# Shaping a nanobody against translation elongation factor IF5A

The target is a translation elongation factor IF5A C-terminal domain-containing protein from Hortaea werneckii, possibly a single domain of it.

Target sequence: MLGPVFKQYRVLDLRDDGRVVAMTETGDVKQGLPVLDQSNLLNRLADSFADGRGSVRVLVINDEGRELAVDYKVVHGSRL

Starting nanobody: EVQLVESGGGLVQAGGSLRLSCVASGITLDSLVLAWYRQPPGNERDWVATIFGENIYYADSVKGRFTVSRDNAKNTLYLQMNSLEPEDTATYYCWDFRNEIWGQGTLVTVSS

Predicted structure:
Amino acid sequence: MLGPVFKQYRVLDLRDDGRVVAMTETGDVKQGLPVLDQSNLLNRLADSFADGRGSVRVLVINDEGRELAVDYKVVHGSRL
Amino acid sequence: EVQLVESGGGLVQAGGSLRLSCVASGITLDSLVLAWYRQPPGNERDWVATIFGENIYYADSVKGRFTVSRDNAKNTLYLQMNSLEPEDTATYYCWDFRNEIWGQGTLVTVSS
């Protein structure tokens, strides 16, 4: 590995406890992905997801089996 | 036009230091995840370091020698490179996760 494994998961839902339900690139569903508690990330992610104008994807780091959403992006228009 | 601009590269003797900068043009560099990569001549692009929030990860080959920082007020990502070795010779690129963009790169040449 040349660096930390970063994956993009498609956000399906936000739980009341602030965890994310997301689909991996292979179609598996993560039921409770924690979100980095810094830089108001959770609130910004939640606002973008609630807006509904695009597909929200989280960047997930895997540190020895522990997964954490550390950023997000919104993909508008075509998915490619 | 939206782009990242790296600067600070040049020729330096082994054991020397350089500080690279990455400044965004046409956007604010406020992505939570930013990274440095490098491409040695004739080789694939290699990961160097990633900053997200207060956390920073480094490639083993640069740990203890390179330091990443960001200055949000100046819209700039930095890479401080100390104790440079000839194997650090490469074009260095910054990468922005949110915007999915790379810079054009800045060449670092470390002579023995």

Numbering runs sequentially along each chain, without an antibody scheme. Every structure and binding outcome here is computed, not measured.

The site combines hydrophobic target strand residues (Phe6, Leu59, Ile61, Val70) with charged neighbours (Asp71, Lys73). The nanobody covers these with its three CDR loops, while its framework Trp47 rests against the target's N-terminal loop. Each mutant is compared with its parent, the best design so far.

## Tyrosine in place of Val33, aspartate in place of Glu100

With this pair, the binder is predicted to end up binding worse. In the parent, CDR1's Val33 touches target Leu59, Val70 and Asp71, and CDR3's Glu100 forms a salt bridge with target Lys73. The mutant has no reliable pose, and neither the added bulk nor the shortened acid can be blamed alone.

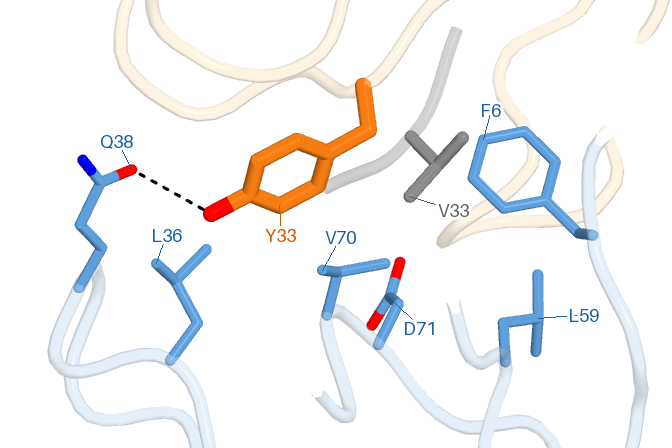
Tyrosine in place of Val33 near target Leu59, Val70 and Asp71, with the old side chain gray, the new orange and the target blue. Only one of the repeated predictions is pictured each time, with dashes for its possible hydrogen bonds; a bond that most other predictions lack is treated as absent in the text.

## Glutamine in place of Arg98

With glutamine here, predicted binding comes out weaker than the parent's. Arg98, in CDR3, pairs with target Asp71 but also lies near the like charge of target Arg44. The mutant's placement is uncertain; the salt bridge apparently outweighs the repulsion.

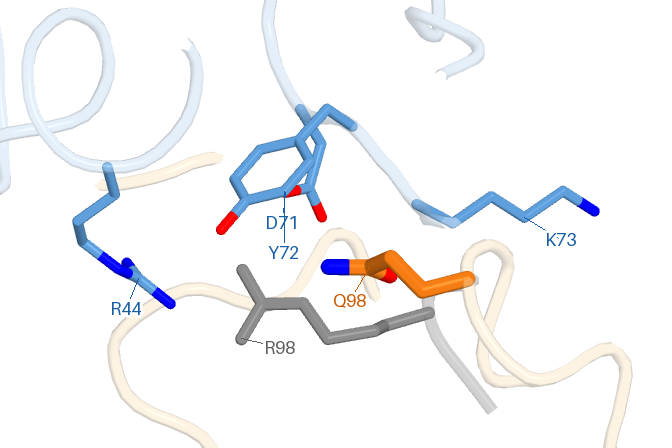
Glutamine in place of Arg98, overlaid on the parent's pose near target Arg44 and Asp71.

## Leucine in place of Phe97

This substitution is a probable impairment to modelled binding. The CDR3 phenylalanine lies against target Gln8, Leu59, Asp71, Tyr72 and Lys73. Leucine yields no dependable pose, perhaps because a smaller, branched side chain cannot cover so broad a patch.

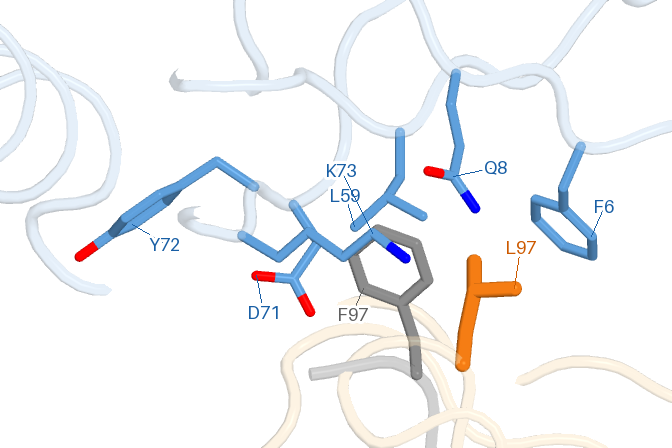
Leucine in place of Phe97 near target Gln8, Leu59 and Tyr72.

## Glutamine in place of Phe52

This mutant's predicted affinity sinks below the parent's. Phe52, in CDR2, sits against target Ile61 and Val70, which offer an amide no side-chain hydrogen bonds. That mismatch may explain why no convincing complex emerges.

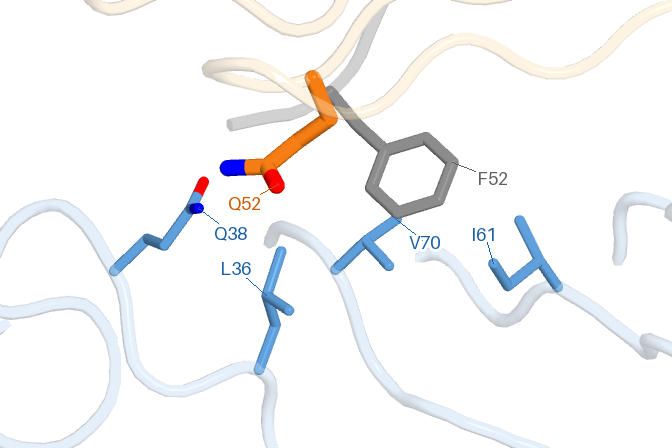
Glutamine in place of Phe52 near target Ile61 and Val70.

## Tryptophan in place of Phe97, aspartate in place of Glu100

With both substitutions, the binder is predicted to rank above its parent. Trp97 keeps the phenylalanine's partners and adds target Leu2, while Asp100 gives up the bridge to target Lys73.

The pose shifts. Binder Leu32 loses contact with target Leu41 and Asp71, but binder Val33 reaches target Leu2, and framework Tyr37 and Trp47 hydrogen-bond to the backbone of target Met1 and Leu2, respectively. The larger ring is a plausible cause, though its effect is not isolated. Both substitutions carry forward.

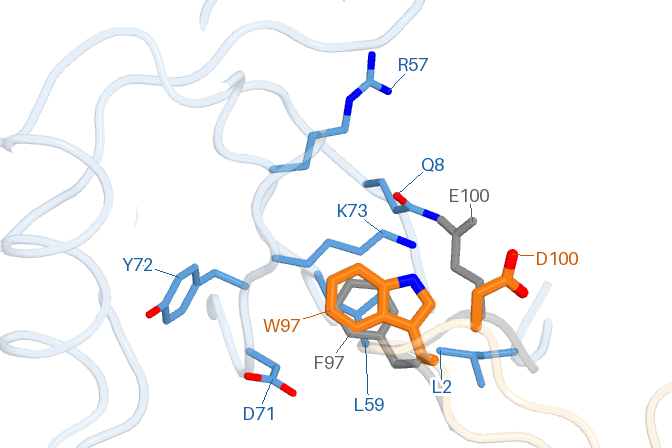
Tryptophan in place of Phe97 and aspartate in place of Glu100 near target Leu2, Leu59 and Lys73.

## Asparagine in place of Phe52

The model suggests that asparagine leaves affinity far lower than before. In the shifted parent, Phe52 touches target Phe6 as well as Ile61 and Val70. A short polar group presumably leaves this hydrophobic cluster uncovered, and no clear pose results.

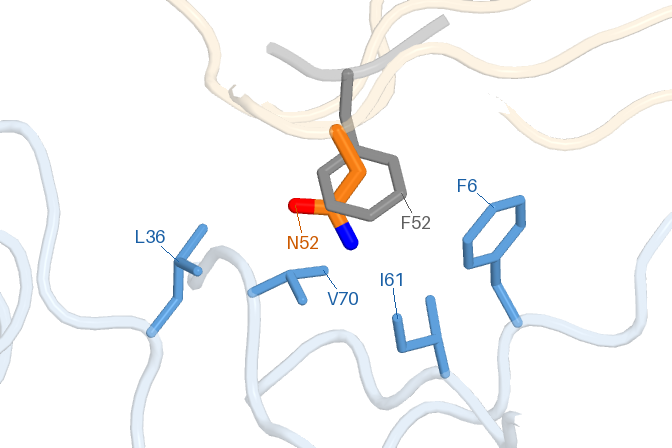
Asparagine in place of Phe52 near target Phe6, Ile61 and Val70.

## Aspartate in place of Trp97

As for aspartate here, the binder is expected to bind much worse. The indole's broad contact, from target Leu2 to Lys73, gives way to an unresolved pose. Losing the ring and bringing a negative charge near target Asp71 could both be costly.

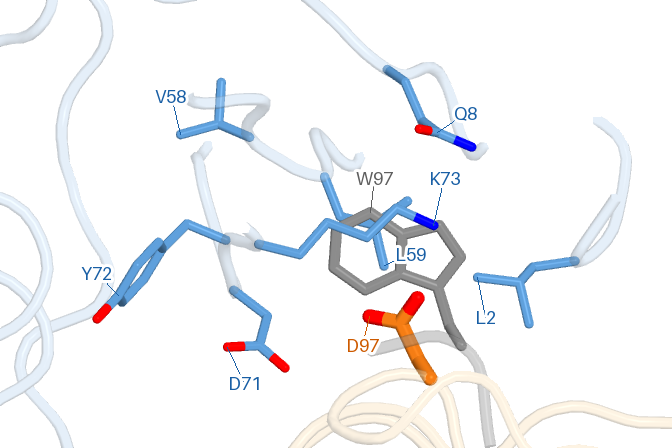
Aspartate in place of Trp97, overlaid on the parent's pose near target Leu59 and Asp71.

## Methionine in place of Thr50

With methionine, computed binding comes out weaker than the parent's. Thr50, in CDR2, touches target Leu2 and Phe6 and hydrogen-bonds to the Leu2 backbone. Methionine keeps only Phe6. Binder Trp47 gains that same ring, but both it and Val33 lose target Leu2, suggesting that the longer side chain unsettles the target's N-terminal loop.

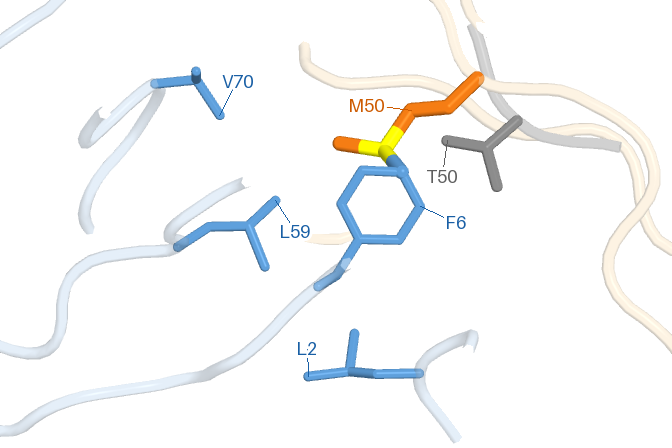
Methionine in place of Thr50 near target Leu2 and Phe6.

## Leucine in place of Phe52

Leucine here is a probable severe impairment to predicted binding. It is nonpolar, like the ring it replaces against target Phe6, Ile61 and Val70, yet gives no trustworthy pose. Hydrophobicity alone seems insufficient; the ring's size and flat shape probably matter.

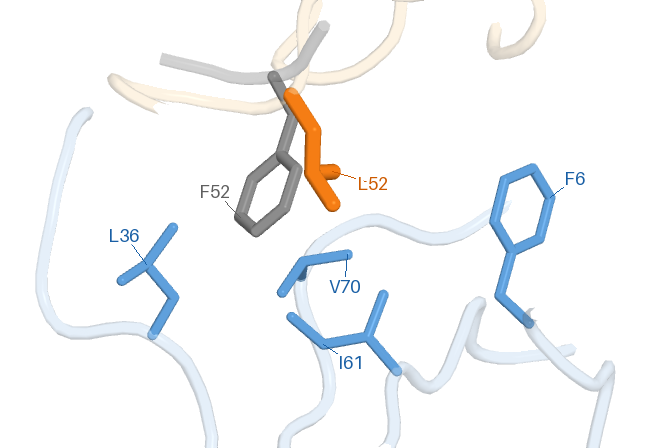
Leucine in place of Phe52 near target Phe6, Ile61 and Val70.

## Methionine in place of Trp97

This mutant's computed affinity falls far below the parent's, and its position on the target is uncertain. Methionine is long but narrow and flexible. Taken with leucine and aspartate, it suggests that the patch around target Leu59 and Tyr72 needs a broad, rigid ring.

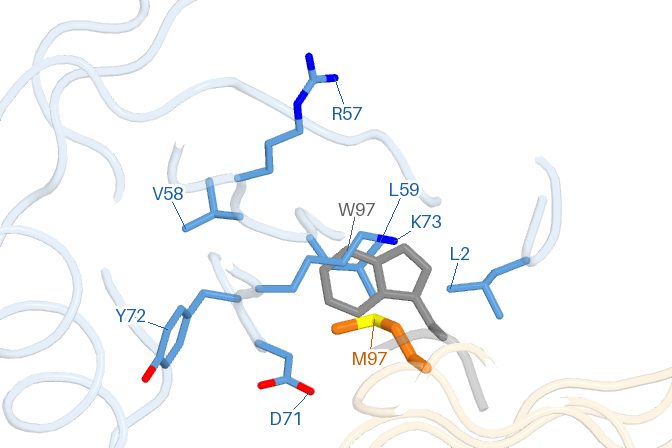
Methionine in place of Trp97, overlaid on the parent's pose near target Leu2, Leu59 and Tyr72.

## Arginine in place of Asn55

With arginine, the binder is predicted to rank far above its parent. Asn55, in CDR2, makes no lasting target contact, whereas the longer, positive arginine forms a salt bridge with target Asp63. Binder Val33 also gains target Phe6, and Trp97 adds contact with target Arg57 and a hydrogen bond to Gln8. The new charge pair may help seat the whole interface. Arg55 carries forward.

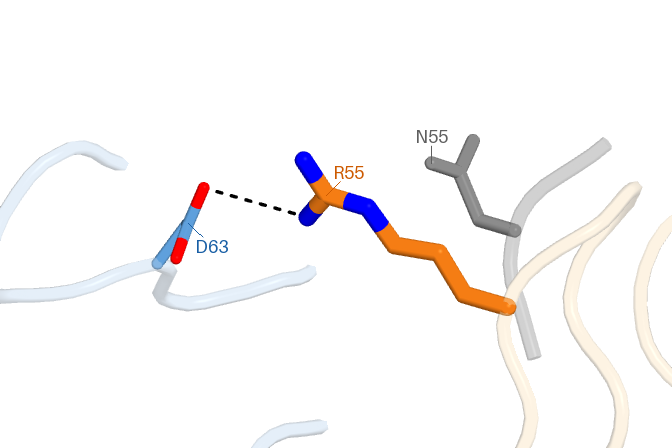
Arginine in place of Asn55 near target Asp63.

## Tyrosine in place of Val33

The model suggests that tyrosine leaves affinity higher than before. It keeps valine's contacts with target Leu2, Phe6 and Leu59 and adds a hydrogen bond to the Leu2 backbone. Binder Trp47 and Thr50 lose their own bonds to that backbone, while Asp100 gains a salt bridge with target Lys73.

The first mutant also has Tyr33 and Asp100, but lacks Trp97 and Arg55. Tyrosine's value therefore seems to depend on those substitutions, perhaps through the shifted pose. Tyr33 carries forward.

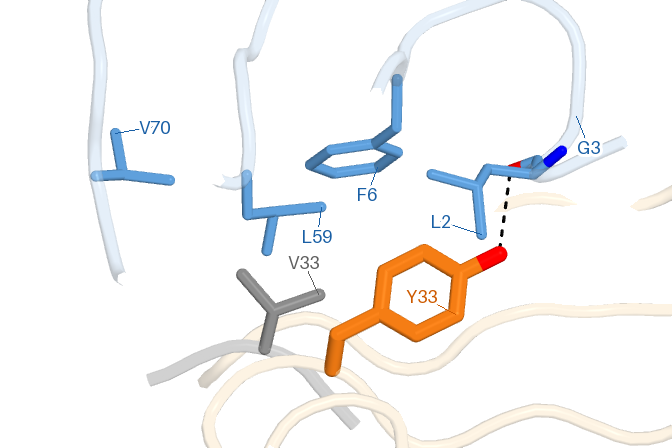
Tyrosine in place of Val33 near target Leu2, Phe6 and Leu59.

## Phenylalanine in place of Tyr33

As for phenylalanine, the binder ends up with much worse predicted binding. Only a hydroxyl is removed, yet the ring loses target Leu2 and its hydrogen bond, keeping Phe6 and Leu59 and picking up Val70 and Asp71. The pose shifts: binder Leu32 regains starting contacts, Tyr37 loses its bond to target Met1, and Tyr57 leaves target Val5 and Phe6. The hydroxyl appears to hold a ring here in register.

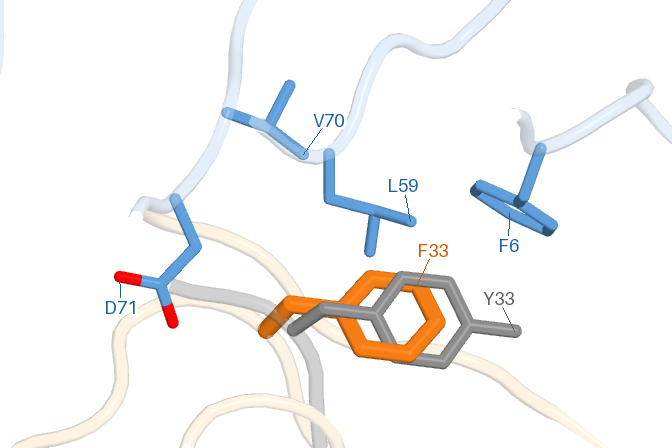
Phenylalanine in place of Tyr33 near target Phe6, Leu59 and Asp71, with the parent overlaid on the new pose.

## Valine in place of Thr50, arginine in place of Phe52

With this pair, modelled binding comes out far weaker than the parent's, with no settled pose. Thr50 now only grazes target Leu2 and Phe6, whereas Phe52 still covers target Phe6, Ile61 and Val70. Placing a charge on that cluster is the likelier problem, although the two effects cannot be separated.

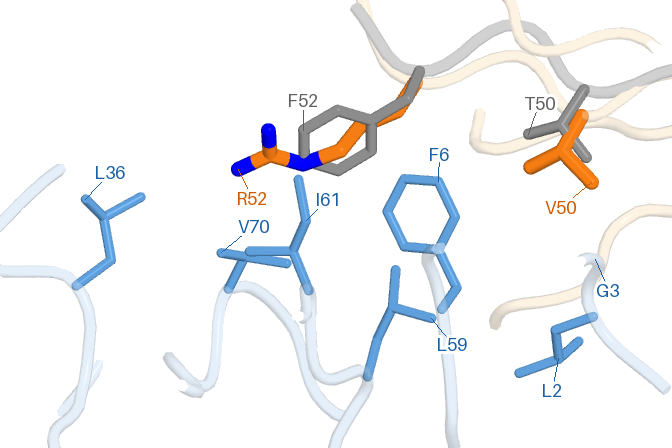
Valine in place of Thr50 and arginine in place of Phe52, overlaid on the parent's pose near target Phe6, Ile61 and Val70.

## Aspartate in place of Tyr33

Aspartate here probably impairs predicted binding sharply, and the complex is poorly defined. It lacks tyrosine's reach to the target Leu2 backbone and would put a charge beside target Phe6 and Leu59, where nonpolar surface seems to be needed.

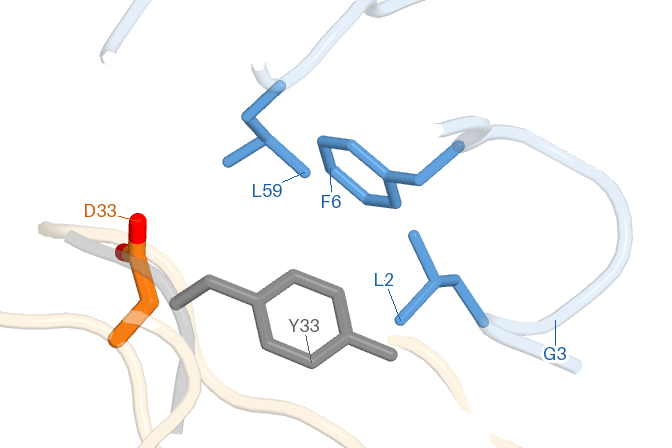
Aspartate in place of Tyr33, overlaid on the parent's pose near target Leu2, Phe6 and Leu59.

## Asparagine in place of Leu32, lysine in place of Tyr57

This mutant's expected affinity drops far below the parent's. CDR1's Leu32 touches only target Asp71; asparagine adds hydrogen bonds to target Ser39, Val70 and Asp71. CDR2's Tyr57 lies against target Val5 and Phe6; lysine instead bonds to the backbone of target Asn62. The pose shifts, pulling binder Tyr33 off target Leu2 and Phe52 off target Phe6. The new hydrogen bonds apparently cannot repay the lost packing, but neither substitution can be singled out.

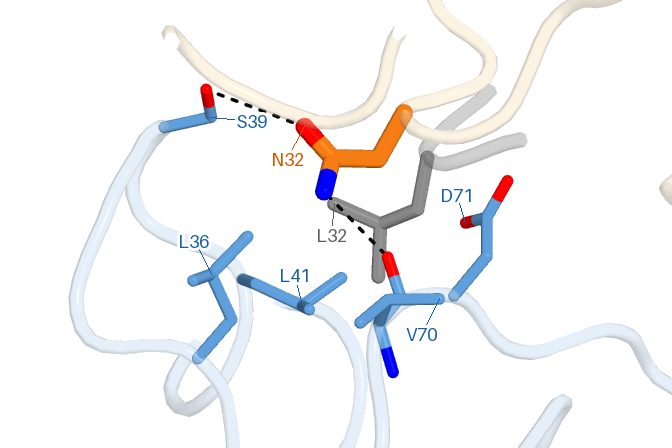
Asparagine in place of Leu32 near target Ser39, Val70 and Asp71, with the parent overlaid on the new pose.

## What the predictions favor

The best design carries Tyr33, Arg55, Trp97 and Asp100. It has a confidently modelled interface and is predicted to bind far better than the starting nanobody.

Final nanobody: EVQLVESGGGLVQAGGSLRLSCVASGITLDSLYLAWYRQPPGNERDWVATIFGERIYYADSVKGRFTVSRDNAKNTLYLQMNSLEPEDTATYYCWDWRNDIWGQGTLVTVSS

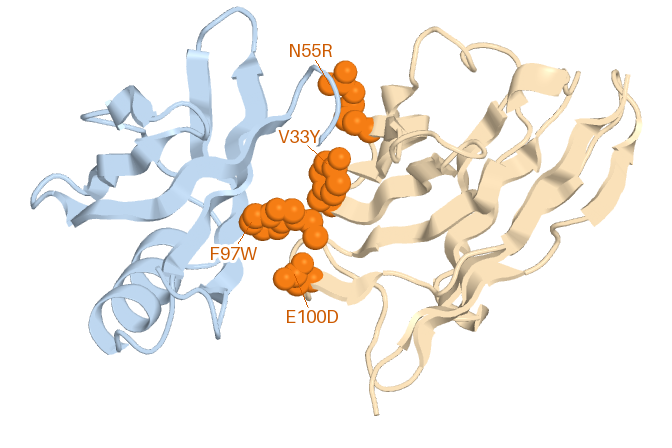
The final complex, with the target pale blue, the binder pale orange and the changed side chains as orange spheres.

The predictions favor aromatic binder residues over the target's hydrophobic strands: tryptophan at 97 spanning Leu2, Gln8, Leu59 and Tyr72, and phenylalanine at 52 covering Phe6, Ile61 and Val70. With Trp97 and Arg55 present, position 33 prefers tyrosine, whose hydroxyl can reach the target's Leu2 backbone. Binder Tyr37, Trp47 and Trp95 also hold that N-terminal loop, and Tyr57 covers target Val5 and Phe6.

Complementary charges complete the interface, with binder Arg98 facing target Asp71 and binder Asp100 facing target Lys73. Arginine at 55 is strongly favored, although its bridge to target Asp63 is not among the final design's steady contacts.

The predictions argue against non-aromatic side chains at binder positions 52 and 97, phenylalanine or aspartate at 33, methionine at 50, neutralizing Arg98, and trading hydrophobic packing for extra hydrogen bonds.